Minibinder design against a Legionella response regulatory domain-containing protein

The target was a response regulatory domain-containing protein from Legionella, possibly a single domain of it.

Target sequence: MRVLIVEDSAFNAFCLRRLLESVVASISVTIVNNSQAALSFVNNYCPDIVVVDGDLGASPDEMNCNGPELAGILLQKYPQLPIVAWSDSDAMREDFIKVFKSHGLFLNEYNSWPKVIGLERIHKTWSYYFGEFIGGQNPSFASQTSINYY

Starting binder sequence: SNYEKLVTEEDKKELLKLARLAFRLDREYKKVEEAYDKYGPSPELERKFEEIEKEFEEIFEKVMKKYKTKPFIYPVLRELFLRIRREN

All structures and binding effects described here were computed, and none has been checked by experiment.

The first variant carried Y29W, in the binder's second helix, and its predicted affinity was much lower than that of the starting design. The tyrosine had rested against target A10 and F14. The tryptophan kept A10 but left F14, reaching target S9, I31, V32 and N33 as the binder shifted. Binder L25 and D26 gained contacts, but binder E33 lost its hydrogen bond to target N33, and binder F56 came away from target A10 and F11. The larger ring probably could not be accommodated without displacing its neighbours. The starting design remained the running best.

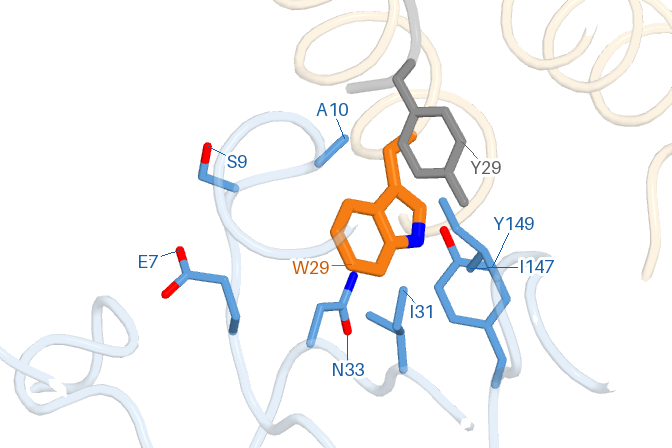
Y29W with target E7, S9, A10, I31, N33, I147 and Y149, showing the old side chain in gray, the new one in orange and target residues in blue. Throughout, dashed lines are the polar contacts of just the one model drawn; a bond that most other predictions lack is treated as absent in the text.

With L77F, in the binder's fourth helix, the modelled interface improved greatly. Both leucine and phenylalanine lay against target F11, so the partner was unchanged. Next door, binder R78 gave up its contact with target F11 and its salt bridge to target D88, and formed a hydrogen bond to target N12. A plausible reading is that a larger, flat and wholly nonpolar side chain fitted the target's F11 ring better, although the rearrangement beside it may also have contributed. L77F was carried forward in the new running best.

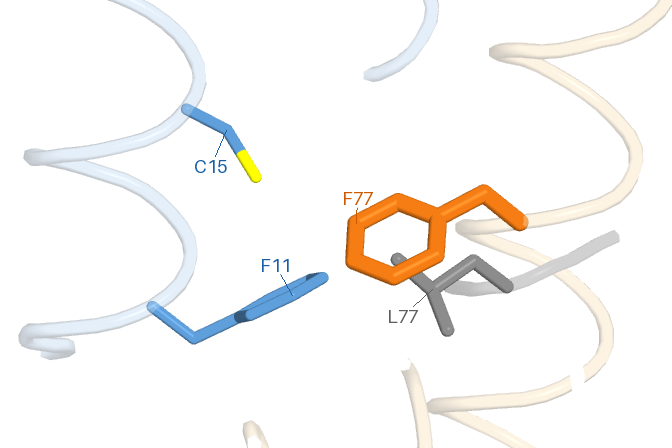
L77F with target F11 and C15.

D26F, in the second helix, brought a large predicted loss. The aspartate had touched target F11 and made a hydrogen bond to its backbone, whereas the variant could not be placed on the target with confidence. A carboxylate can accept a hydrogen bond from an exposed backbone amide near the start of a helix, and a phenyl ring cannot. The replacement therefore probably removed a polar anchor while adding bulk at a close-fitting spot. It was discarded.

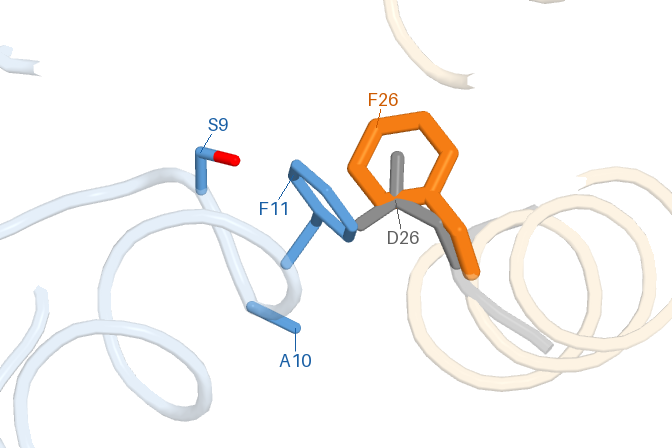
D26F laid onto the earlier design's pose, with target S9, A10 and F11.

The replacement E57D, in the third helix, left predicted affinity about the same as in the running best. The glutamate had formed a salt bridge with target R17, and the aspartate formed it too. The long, flexible arginine could presumably make up for an acid that was shorter by a methylene group. The running best kept E57.

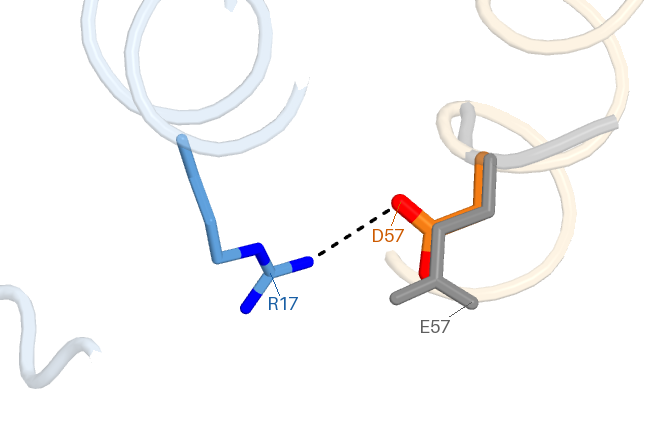
E57D with target R17.

Predicted affinity decreased sharply with Y74V, in the fourth helix. The tyrosine had lain across target C15, L19 and V116, a largely nonpolar patch, while the valine made no lasting contact with the target. The binder also shifted, separating its Y29 from target F14 and breaking the salt bridges from its E53 and E57 to target R17. Valine is hydrophobic but was probably too short to reach the patch, and its branching near the backbone is also less suited to a helix. Y74 was retained.

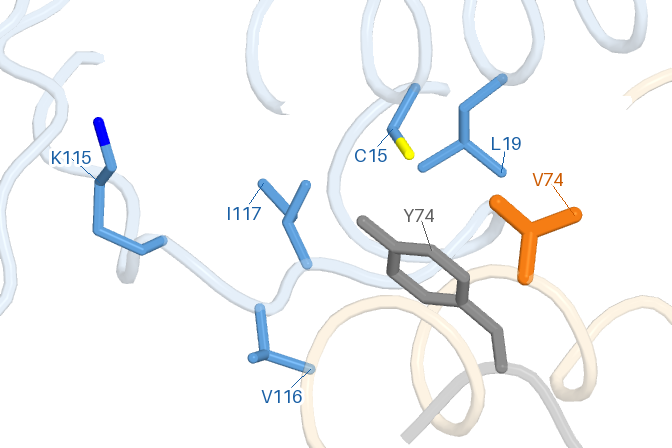
Y74V with target C15, L19, K115, V116 and I117.

F77Y, in the fourth helix, was predicted to be very harmful. The phenylalanine had sat against target F11, but with tyrosine no reliable bound arrangement emerged. The two side chains differ only by a hydroxyl, which suggests that the tip of the ring had either no spare room or no partner for a buried polar group. An aromatic ring alone was apparently not enough here, and F77 stayed.

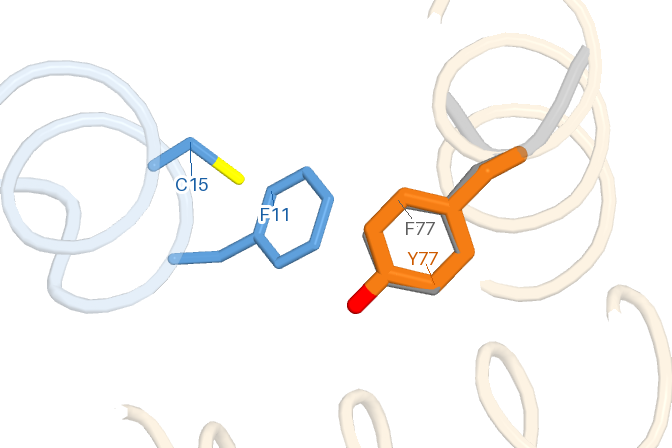
F77Y laid onto the earlier design's pose, with target F11 and C15.

The modelled interface deteriorated markedly with E33I, in the second helix. The glutamate had made a hydrogen bond to target N33, which the isoleucine only grazed. Elsewhere, binder D26 gained a hydrogen bond to the backbone of target A10, and binder Y74 lost touch with target V116. Isoleucine's side chain cannot form hydrogen bonds, so leaving the target asparagine without its polar partner was a likely cause. The replacement was dropped.

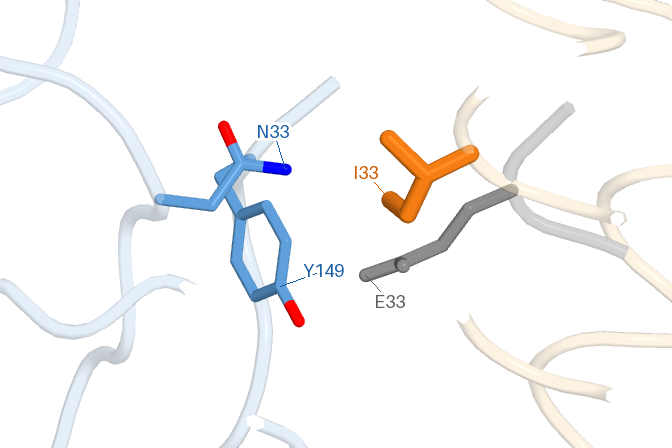
E33I with target N33 and Y149.

K68T, in the third helix, gave much lower predicted affinity than the running best. The lysine had no persistent contact with the target in that design, yet the threonine variant had no dependable placement on it. The contacts did not explain this result. Threonine is less favorable in helices than lysine, so an effect on the binder's own structure was possible, but that remains a guess. K68 was kept.

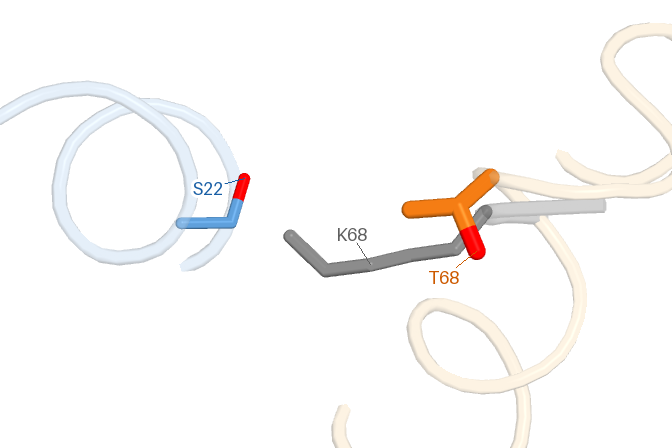
K68T laid onto the earlier design's pose, with target S22.

F56I, also in the third helix, produced a large predicted loss. Like the phenylalanine, the isoleucine touched target F11 and F14, but the binder settled into a different position. Binder D26 gained a hydrogen bond to target S9 and binder E57 a salt bridge to target R18, while binder E33 came close to the like-charged target D8. The contacts of binder Y29 with target F14 and binder M64 with target L19 disappeared, as did the salt bridge from binder E53 to target R17. The smaller, branched side chain may have been a poor substitute for a flat ring against the target's phenylalanines, with charge repulsion adding to the cost. The running best was unchanged.

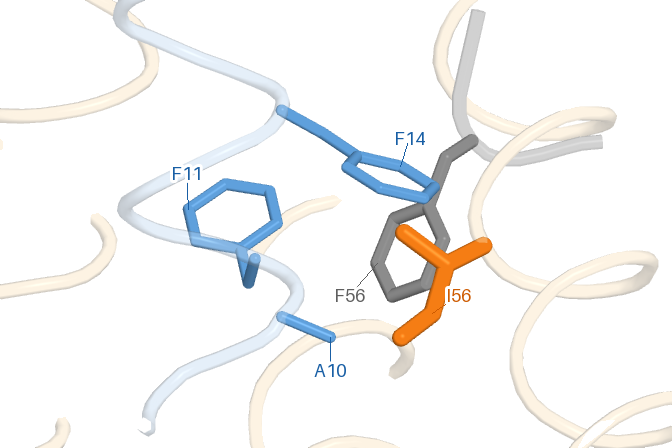
F56I with target A10, F11 and F14.

Predicted affinity increased with R85Y, in the fourth helix. The arginine had made no stable contact with the target, whereas the tyrosine leaned on target S9. The binder shifted, and its D26 gained contact and a hydrogen bond with target S9, along with a hydrogen bond to the backbone of target A10. In exchange, binder Y29 and E53 left target F14, and E53 lost its salt bridge to target R17. The closer fit around target S9 and A10 seems to have outweighed those losses. R85Y joined L77F in the running best.

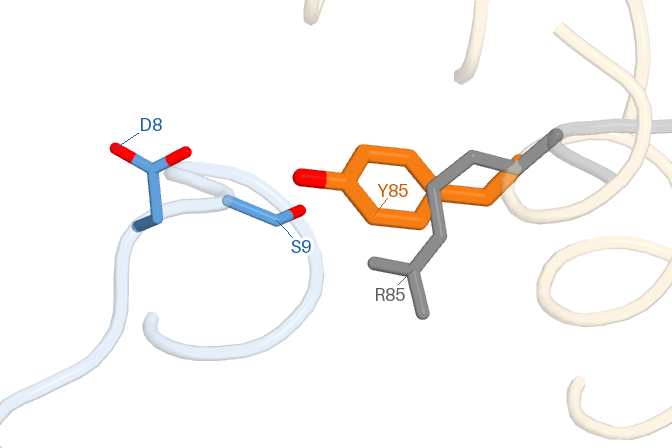
R85Y with target D8 and S9, the old binder laid onto the new pose.

With F77D, in the fourth helix, the modelled interface deteriorated severely. The phenylalanine had still been in contact with target F11, and the aspartate variant yielded no trustworthy model of the complex. A short, charged side chain would both remove nonpolar surface and be costly to bury beside a phenyl ring. Together with the leucine and tyrosine results, this pointed to a site that preferred a large side chain free of polar groups. F77 was retained.

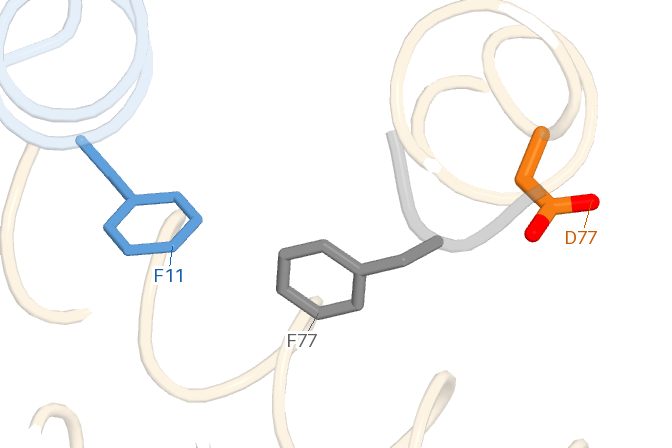
F77D laid onto the earlier design's pose, with target F11.

T69A, in the third helix, was predicted to be harmless, with no real advantage over the running best. Neither threonine nor alanine held a contact with the target. A salt bridge appeared between binder E61 and target R18, but without evident benefit. The position probably tolerated the change because it lay outside the binding surface. The replacement was not carried forward.

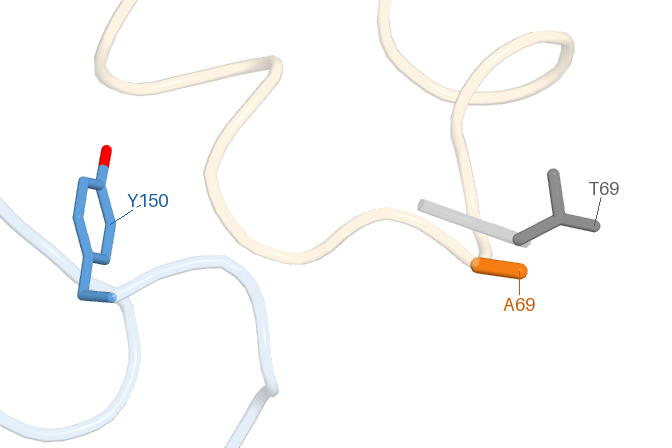
T69A with target Y150.

E57D was tried again, now on the design containing R85Y, and predicted affinity was essentially unchanged. In this pose the third-helix glutamate touched target F14 and paired with target R18 instead of R17. The aspartate preserved both interactions, and binder E61 also formed a salt bridge to target R18. Either length of acid thus appeared adequate, whichever arginine was the partner. E57 stayed in the running best.

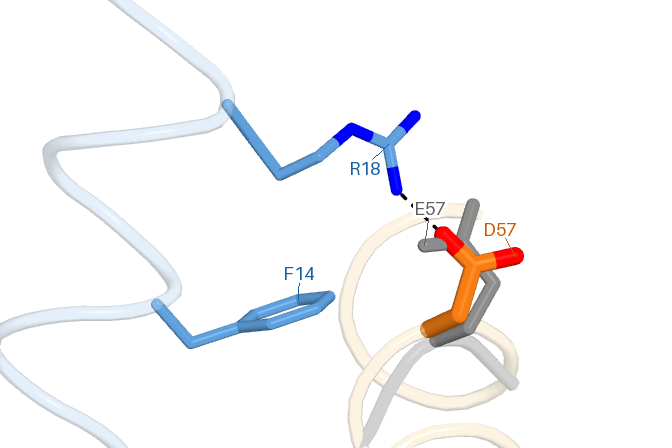
E57D with target F14 and R18.

Y67A, in the third helix, brought neither a clear predicted gain nor a loss. The tyrosine had rested on target Y149, near the end of the target chain, and the alanine had no regular partner. The salt bridge between binder E61 and target R18 appeared here as well. Either the contact between the tyrosines was worth little or the new salt bridge offset its removal. The variant was not adopted.

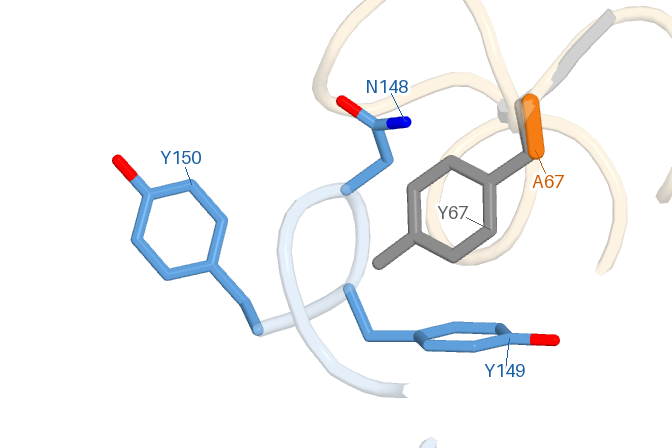
Y67A with target N148, Y149 and Y150.

After R78L, in the fourth helix, predicted affinity stayed about level with the running best. The arginine had made a hydrogen bond to target N12 and lain against target N12, C15 and V116, of which the leucine kept only V116. Binder F81 also lost contact with target N12, but binder I59 reached target F11 and binder Y85 gained a hydrogen bond to target D8. These new interactions may have compensated, and the hydrogen bond to target N12 did not seem essential in this design. The running best kept R78.

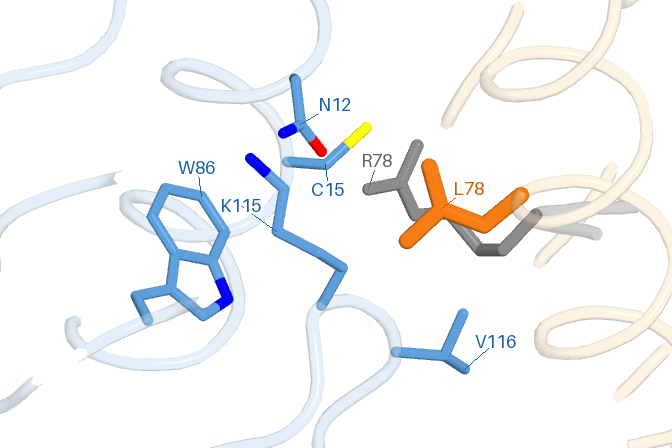
R78L with target N12, C15, W86, K115 and V116.

Y67P, in the third helix, was predicted to be roughly neutral. The proline lost the tyrosine's contact with target Y149 and found no lasting substitute, while binder F81 moved off target N12. Proline often disrupts helices, but may have been tolerated this close to the helix's end. No new salt bridge accompanied this variant, so the simplest explanation for both the alanine and proline results was that binder Y67 contributed little. The replacement was not kept.

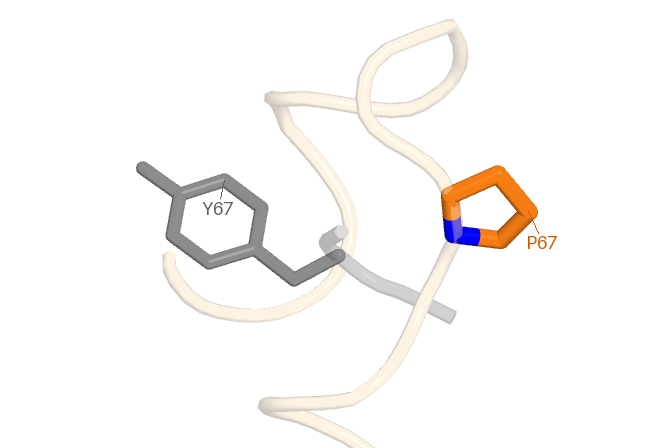
Y67P with the old binder laid onto the new pose and no target residue near enough to be drawn.

The best design overall was L77F/R85Y. Its predicted affinity was much higher than that of the starting design, and its interface was modelled with confidence.

Final binder sequence: SNYEKLVTEEDKKELLKLARLAFRLDREYKKVEEAYDKYGPSPELERKFEEIEKEFEEIFEKVMKKYKTKPFIYPVFRELFLRIYREN

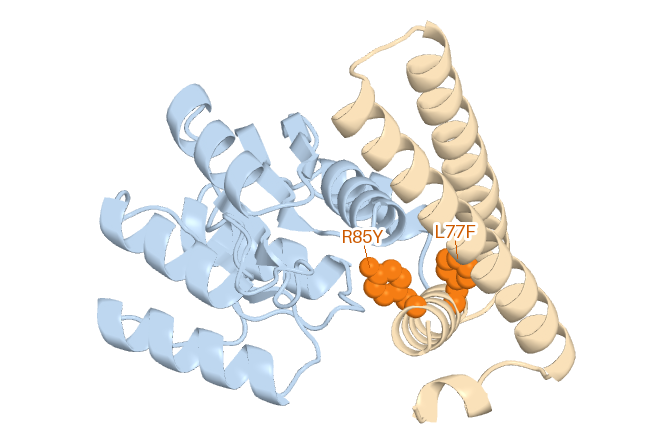
The whole final complex, with the target in pale blue, the binder in pale orange and the side chains of L77F/R85Y as orange spheres.

Taken together, the predictions favored a binder that surrounded target F11 and F14 with large nonpolar side chains. In the final model, binder A22, F56, F77 and F81 gathered around target F11, and binder F56 and F60 covered target F14, although A22, F60 and F81 were never varied. Phenylalanine was strongly preferred over leucine, tyrosine and aspartate at binder position 77, and over isoleucine at 56. Tyrosine suited binder position 74, where it reached target L19, and position 29, beside target A10.

Around that core, the predictions favored well-placed hydrogen bonds: an aspartate at binder position 26 for target S9 and the backbone of target A10 and F11, and a glutamate at binder position 33 for target N33. A tyrosine at binder position 85, against target S9, was predicted to be helpful. The binder had more freedom at position 57, where either acid served, and at 67, 69 and 78, where the replacements tried made little difference. The changes to avoid, according to the models, were polar groups at binder position 77, hydrophobic substitutes for the acids at 26 and 33, smaller branched side chains at 56 and 74, a bulkier ring at 29 and, for reasons the contacts left unclear, threonine at 68.